# Engineering a minibinder against a shikimate dehydrogenase domain protein

A site that mixes hydrocarbon side chains, exposed backbone and charged arginines poses a chemical problem: a binder must cover nonpolar surface without leaving polar groups unpartnered. Such a site was presented by a shikimate dehydrogenase substrate binding N-terminal domain-containing protein from Pseudonocardiaceae.

Target sequence: MTTTVLDPELLGSPSTTYRAGLIGSGITTSASPLLHETEAAAHGIRAAFALLDLDELGHGVEVLGGVLREVRAAGWQGVTVTHPAKQTIIPLLDAITPDAAAIGAVNTVVFDQGHAIGHNTDWSGYARSLRTCLPGGLADDDLRSVVLVGAGGAGSAVAHALLSIGVAHLWVVDIDHDRASAPAATLRRRHQDRTVRTGRPDDLPALLTGATGVANASPVGMTGHEGHPVPASALHPGLWVSDIVYRPRRTALLIGAERAGCRVLGGGPMVVLQAADGFEVLTGRRADADRMLSRFEATHP

Starting binder: MKLKLPDGTEVVVYLPLSEEIEIDLSEIDEDSYVISSSDKYLMITVDYDGNEYFVFIEKDEDGEKISAKAFKIDEED

Structure prediction before any mutation:
Amino acid sequence: MTTTVLDPELLGSPSTTYRAGLIGSGITTSASPLLHETEAAAHGIRAAFALLDLDELGHGVEVLGGVLREVRAAGWQGVTVTHPAKQTIIPLLDAITPDAAAIGAVNTVVFDQGHAIGHNTDWSGYARSLRTCLPGGLADDDLRSVVLVGAGGAGSAVAHALLSIGVAHLWVVDIDHDRASAPAATLRRRHQDRTVRTGRPDDLPALLTGATGVANASPVGMTGHEGHPVPASALHPGLWVSDIVYRPRRTALLIGAERAGCRVLGGGPMVVLQAADGFEVLTGRRADADRMLSRFEATHP
Amino acid sequence: MKLKLPDGTEVVVYLPLSEEIEIDLSEIDEDSYVISSSDKYLMITVDYDGNEYFVFIEKDEDGEKISAKAFKIDEED
Repeated sequence: MTTTVLDPELLGSPSTTYRAGLIGSGITTSASPLLHETEAAAHGIRAAFALLDLDELGHGVEVLGGVLREVRAAGWQGVTVTHPAKQTIIPLLDAITPDAAAIGAVNTVVFDQGHAIGHNTDWSGYARSLRTCLPGGLADDDLRSVVLVGAGGAGSAVAHALLSIGVAHLWVVDIDHDRASAPAATLRRRHQDRTVRTGRPDDLPALLTGATGVANASPVGMTGHEGHPVPASALHPGLWVSDIVYRPRRTALLIGAERAGCRVLGGGPMVVLQAADGFEVLTGRRADADRMLSRFEATHP
Repeated sequence: MKLKLPDGTEVVVYLPLSEEIEIDLSEIDEDSYVISSSDKYLMITVDYDGNEYFVFIEKDEDGEKISAKAFKIDEED
């Protein structure tokens, strides 16, 4: 006899046409319910988007398996997935997309004809945020040489995005140099017309001198993890600067980059645009990115 | 799939499509695969015989492999 994992109230009503939820830890303030439910309403769809908090449900593959089994049996369209389950959910799936495999992480699971299929929309959300929300636009010259700080799960998705939009030379820098080597090797195999190299934090001044862009995908600069992920003196007006941290909306990196004359992009657009792509995966409906961005900005000034 | 790791360890890995495949990583080009390891899992990407495979192996607290799953990676339309 299998013990049920989820409170029945979290499963929602069968009369609700779009049912999904976010699996993760530390998710109580997530924007995901707002983003998915308001976009569904704009499509005339009744929706319920739950928070499935592993800090309350428990951790481990048995809990994840139970969650997937119960939401599938309840008729959900799928789930979205964040830290710490983006990797550990993978063995519970029937298939993963090429992009999810290249990244080594899944942030969206859709149920299709009884099969659980893993996707990653972090990379596509970041790519679109950079292409459409960077002040001044993104020119070919902006893609010649880019430095990425952070090689974790979010960093791997950002690296994949950068290479996919045409970055010619990517440097992946992580405080744990060994952590960067396997993601870099995987991406080099996937993106054979690009160069992907690793560097150390001490390399950042030299790397940034020649770079056209720098992206932070480390936790440095978020609330509770204050700091500046690159030496502030290495910033110059020839760089565009992106930070996937969105709490605070203006990180120390972005403030310093503005003072140095850089074009800047905060993490808010990526949050929205990965959810837009996730909405499409889960519902089959094209999300209106401008509407979703406007709603996010109105509620997260 | 039966997968032989560079350290000689053999892992029998479930493929959803019931294909029988044996891959010995020590006998293929090192540029054809990547192993990413943590204290809780291994992830392996491997190009073999014109196909891409993704393998996820769970480890217990002693580092022993307790389960494994493989995916044949198809191109999206």

Every structure and effect on binding described here came from computation, not experiment.

The 77-residue minibinder laid a β-sheet against the target's helices and loops. All changes were in the binder, and residues numbered above 77 belong to the target. Each mutant was compared with its parent, the best design up to that point.

1. V34S changed a valine that grazed target Ala182, Thr186 and Arg189, and F56Y a ring resting on Gln87, Ile90 and Pro91. Per the model, the pair probably enhanced recognition of the target, and the mutant became the parent. Ser34 met Thr186 and hydrogen-bonded to Arg189, while Tyr56 kept the old ring's contacts. The new hydrogen bond may explain the gain, although neither change was tested alone.

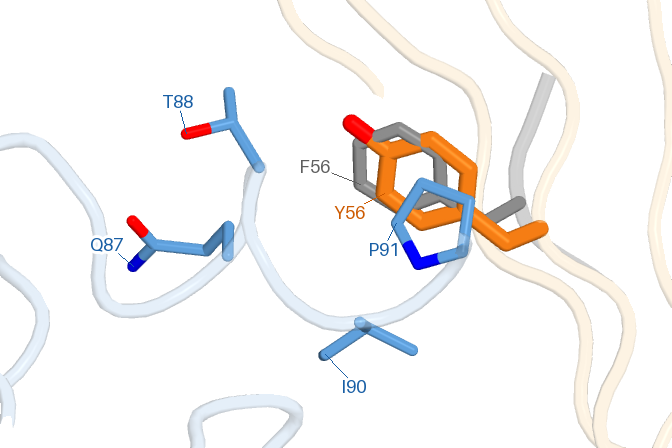
F56Y, with the old side chain gray, the new one orange, and target Gln87, Thr88, Ile90 and Pro91 blue. The close-ups each come from a single predicted structure, whose polar contacts are dashed; a bond that most other predictions lack is treated as absent in the text.

2. E20D lay away from the interface, Y56K replaced the ring on target Gln87, Ile90 and Pro91, and D74L altered a residue brushing Pro98. With these changes, predicted affinity fell sharply, and the parent was kept. No reliable binding arrangement emerged. A flexible, charged lysine was plausibly a poor substitute for a ring covering nonpolar surface.

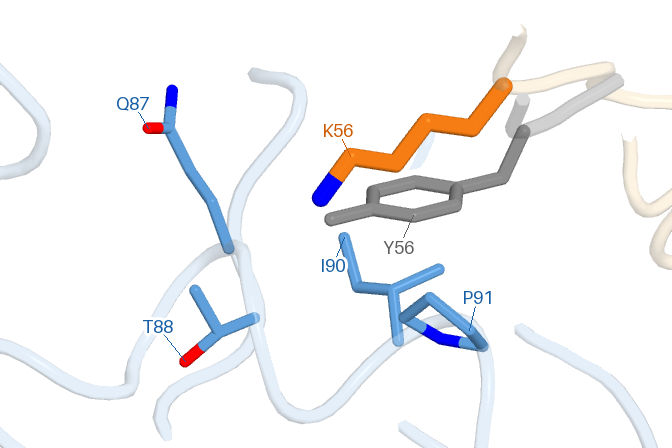
Y56K beside target Gln87, Thr88, Ile90 and Pro91.

3. E52Y replaced a glutamate salt-bridged to target Arg190, and D74I the aspartate near Pro98. The pair was predicted to be neutral for binding and was not retained. Tyr52 lay against Arg190, and binder Thr45 gained contacts with Thr186 and Arg189, while Ser34 lost its packing against Thr186. Gains and losses apparently balanced.

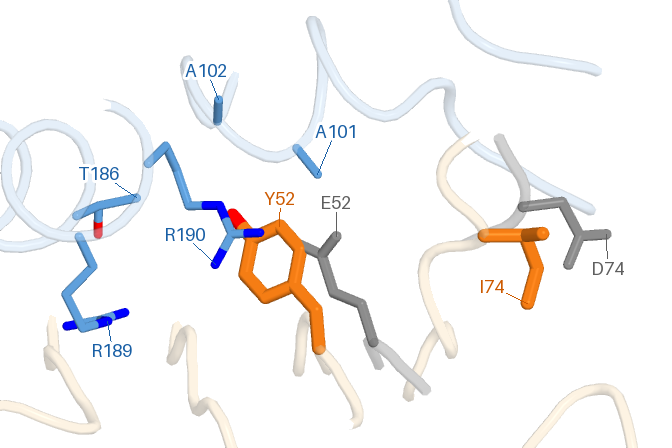
E52Y and D74I, with target Thr186, Arg189 and Arg190.

4. T45N changed a threonine hydrogen-bonded to target Arg189, E52Y again replaced the partner of Arg190, and K65P altered a loop outside the interface. Here the changes raised predicted binding, giving a new parent. Asn45 met Thr186 and made a backbone hydrogen bond with Arg189. Tyr52 leaned on Arg190, which now paired with binder Asp47, and binder Tyr33 gained a backbone hydrogen bond with Arg189. This reorganized network may have helped, but no single change could be credited.

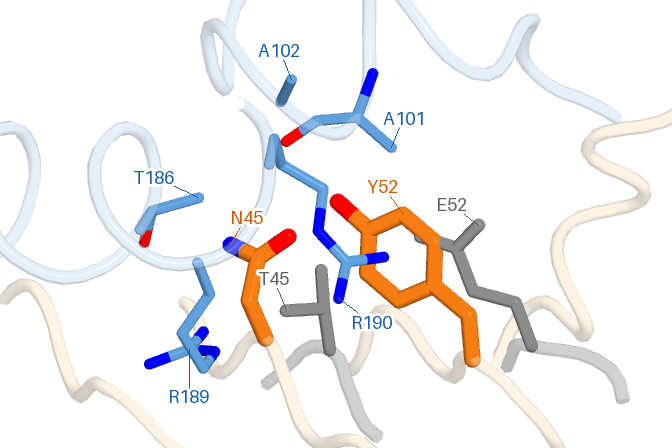
T45N and E52Y, with target Thr186, Arg189 and Arg190.

5. S34L replaced a serine now hydrogen-bonded to target Thr186 and Arg189, I35V shortened a residue grazing Ala182, and Y56M removed the ring on Gln87, Thr88, Ile90 and Pro91. Per the model, the set probably impaired recognition severely, and it was discarded. Leu34 touched Ala185 and Thr186 without those hydrogen bonds, Val35 made no lasting contact, and Met56 missed Thr88. Losing the serine hydroxyl and the broad ring likely both hurt.

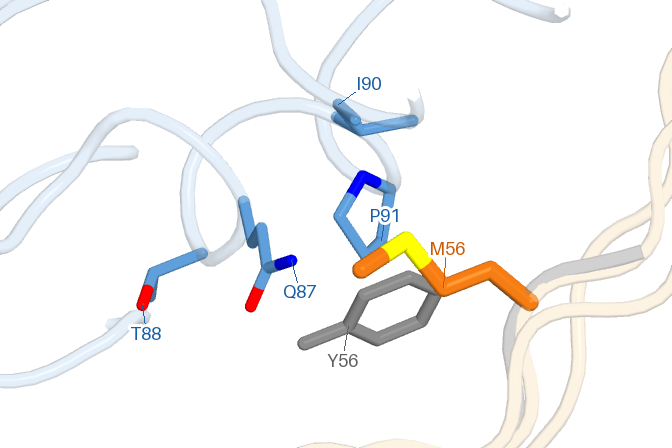
Y56M beside target Gln87, Thr88, Ile90 and Pro91.

6. M43G removed a side chain touching target Gln87 and Gly104, and K69L an amine hydrogen-bonded to the backbone of Pro91 and Leu93. F71I replaced a ring spanning Ile90 and Leu93 through Ile96. Through these changes, modelled affinity fell steeply, and the parent stood. The binder could not be placed with confidence, perhaps because packing and backbone recognition were stripped away together.

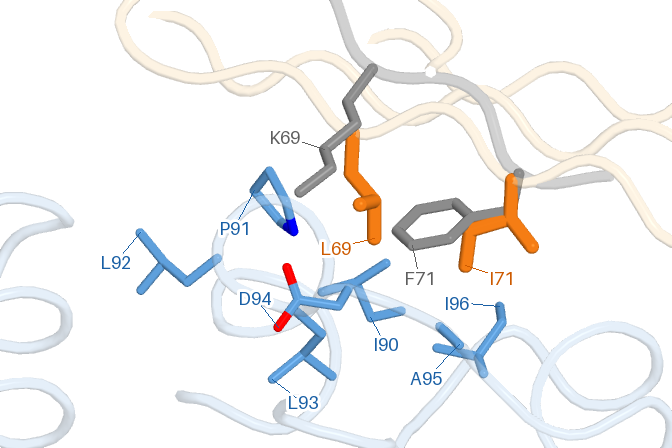
F71I and K69L laid onto the parent's pose, with target Ile90 through Ile96.

7. Y41M replaced a ring on target Gln87, Y52R one on Arg190, and F54K one among Ile90, Ile96, Ala101 and Gly104. The combination was computed to be highly unfavorable for binding and was dropped. No dependable complex was obtained. Lysine in a nonpolar hollow and arginine facing another arginine were both plausible causes.

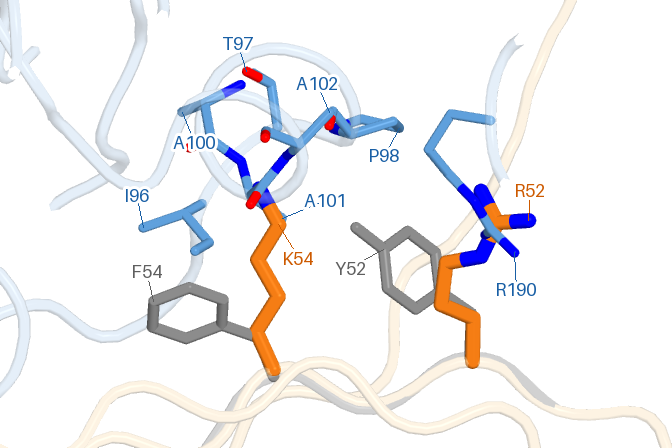
F54K and Y52R laid onto the parent's pose, with target Ile96, Ala101 and Arg190.

8. Y41F removed the hydroxyl from the ring on target Gln87, Y56W enlarged the ring over Ile90 and Pro91, and K69M replaced the lysine bonded to the target backbone. Here the changes greatly lowered predicted binding, so the parent remained. The binder's position was left uncertain. Methionine cannot donate lysine's hydrogen bonds, and tryptophan may have been too bulky.

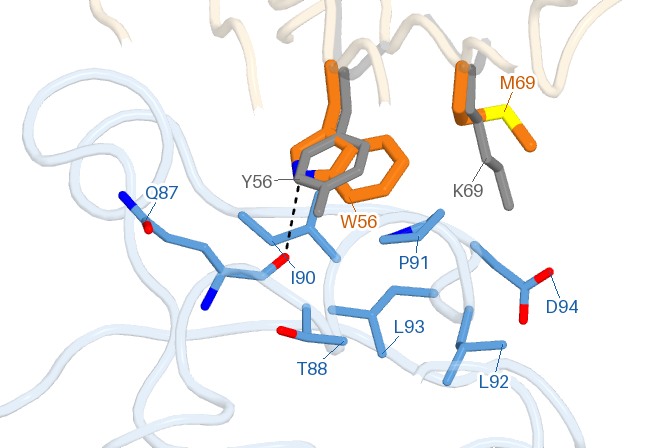
Y56W and K69M, with target Gln87, Ile90, Pro91 and Leu93.

9. Y41Q, N45E and Y52K changed residues lying against target Gln87, Thr186 and Arg190, respectively. Per the model, they probably impaired recognition, and they were not kept. Gln41 hydrogen-bonded to Gln87 and Glu45 formed salt bridges with Arg189 and Arg190, but Lys52 brought positive charge close to both arginines. Binder Asp47 lost its bridge to Arg190, and Tyr33 its bond with Arg189. Repulsion and displaced partners seemingly outweighed the new interactions.

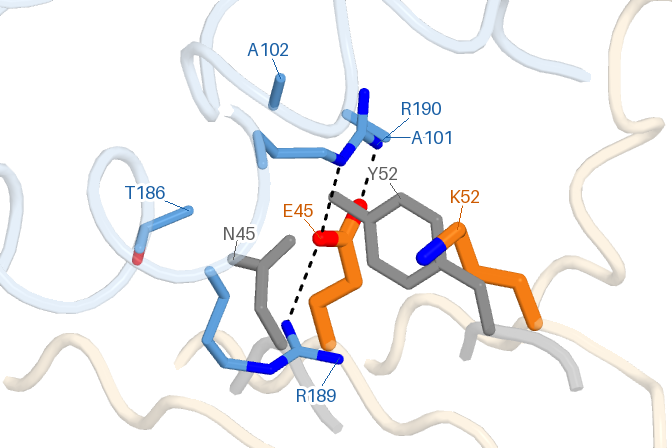
N45E and Y52K, with target Thr186, Arg189 and Arg190.

10. F54Y added a hydroxyl to the ring among target Ile90, Ile96, Ala101 and Gly104, and I73V trimmed a residue touching Ile96, Pro98 and Ala101. With this pair, expected affinity fell sharply, and the parent was retained. Tyr54 kept the same neighbors, but Val73 no longer reached Ile96, and binder Glu75 lost a salt bridge to Arg190. Burying a hydroxyl and loosening the adjacent packing could each have been costly.

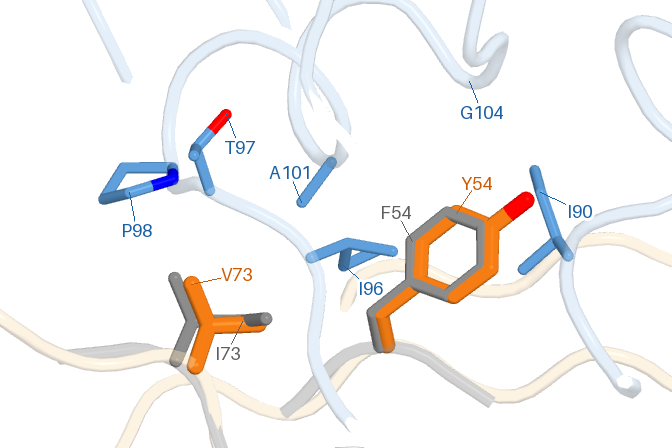
F54Y and I73V, with target Ile90, Ile96, Pro98 and Ala101.

11. L17S and E20N altered loop residues with no lasting target contact, and S32D a serine that just reached target Arg189. The set was predicted to be favorable for binding and was carried forward. Ser17 and Asn20 stayed clear of the target, Asp32 only brushed Arg189, and binder Tyr56 lost contact with Ile90. The contacts did not explain the gain, although longer-range attraction between Asp32 and the arginine was possible.

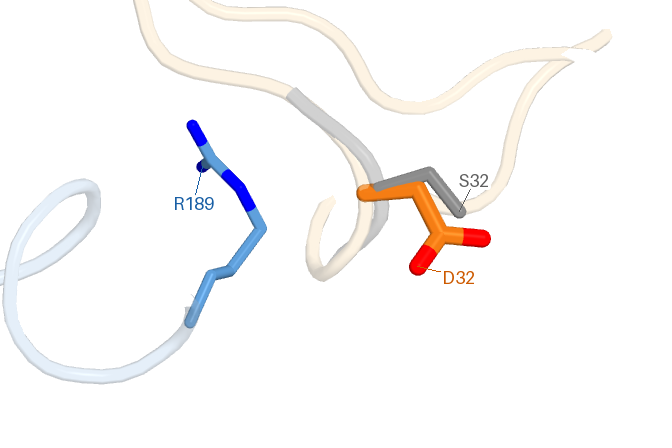
S32D beside target Arg189.

12. D47R reversed a charge paired with target Arg189 and Arg190, E58F changed a residue grazing target Val61, and I73K replaced the isoleucine on Ile96, Pro98 and Ala101. Here the changes lowered computed binding drastically and were rejected. No convincing complex formed in the model. Arg47 would presumably repel its former partners, while Lys73 would press a charge against nonpolar surface.

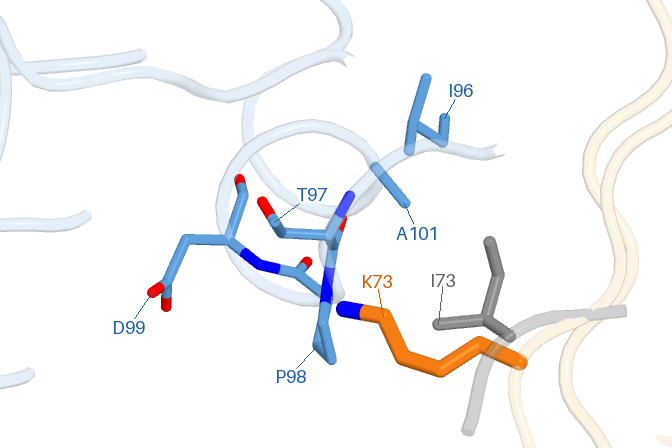
I73K laid onto the parent's pose, with target Ile96, Pro98 and Ala101.

13. V46H changed a strand residue that did not engage the target, and F54W enlarged the ring among target Ile90, Ile96, Ala101 and Gly104. Per the model, the pair probably impaired recognition greatly, and the parent stood. The binder found no reliable placement. Tryptophan may have overfilled the hollow, or histidine may have disturbed the binder's own fold.

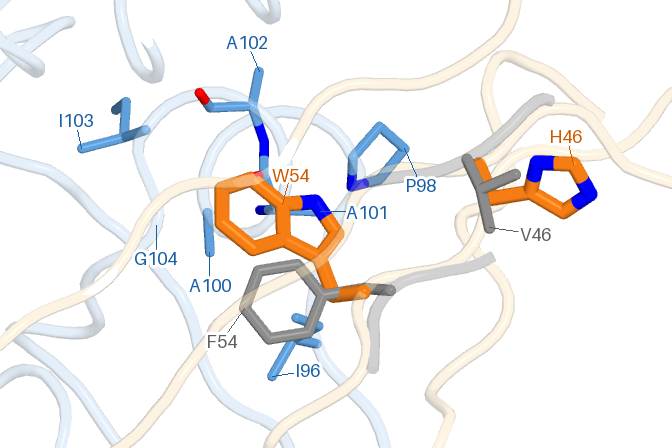
F54W and V46H laid onto the parent's pose, with target Ile96, Ala101 and Gly104.

14. S36E and D74I changed residues that lightly touched target Ala182 and Pro98, respectively. With these changes, predicted affinity held steady, and the parent was kept. Glu36 settled against Ala182, while Ile74 still only skimmed Pro98. Both positions appeared to lie on a tolerant rim.

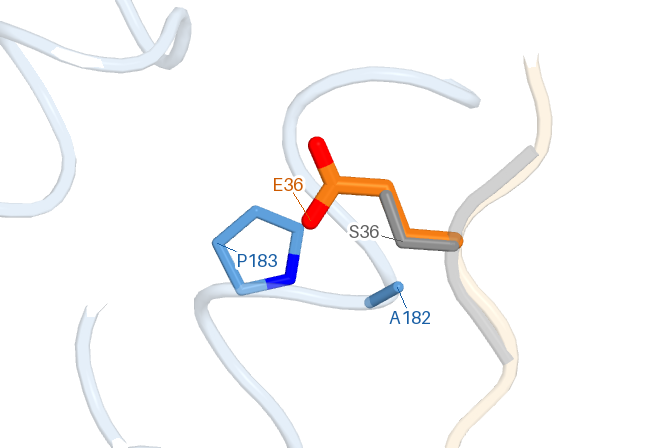
S36E beside target Ala182 and Pro183.

The best design was mutant 11, which carried L17S, E20N, S32D, V34S, T45N, E52Y, F56Y and K65P. It was predicted to bind far better than the starting design, with a confidently modelled interface.

Final binder: MKLKLPDGTEVVVYLPSSENIEIDLSEIDEDDYSISSSDKYLMINVDYDGNYYFVYIEKDEDGEPISAKAFKIDEED

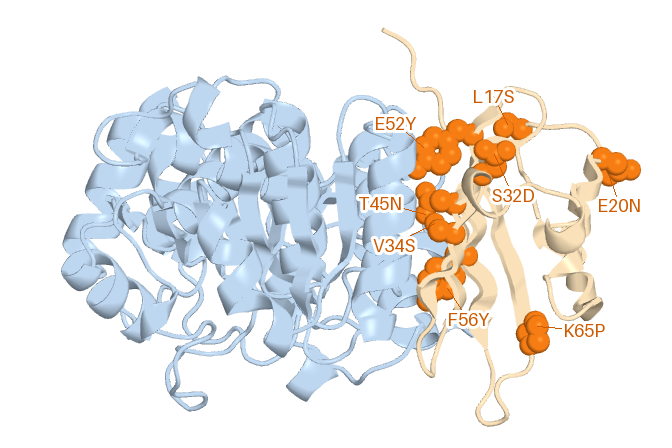
The final complex, with the target pale blue, the binder pale orange, and side chains that differ from the start as orange spheres.

The predictions favored a nonpolar center, with binder Phe54, Phe71 and Ile73 gathered around target Ile96. Beside it, they favored Tyr56 over Pro91, Tyr41 and Met43 against Gln87, and Lys69 donating hydrogen bonds to the target backbone. Toward target Thr186, Arg189 and Arg190, they favored small polar residues (Ser34 and Asn45), acidic partners (Asp47 and Glu75), and tyrosine or glutamate at position 52.

Because the changes came in groups, each preference remains an inference. The predictions argued against positive charge at binder positions 47 and 52, a larger or more polar residue at 54, and a shorter or charged one at 73. They likewise disfavored leucine at 34, tryptophan or a nonaromatic residue at 56, and loss of the amine at 69.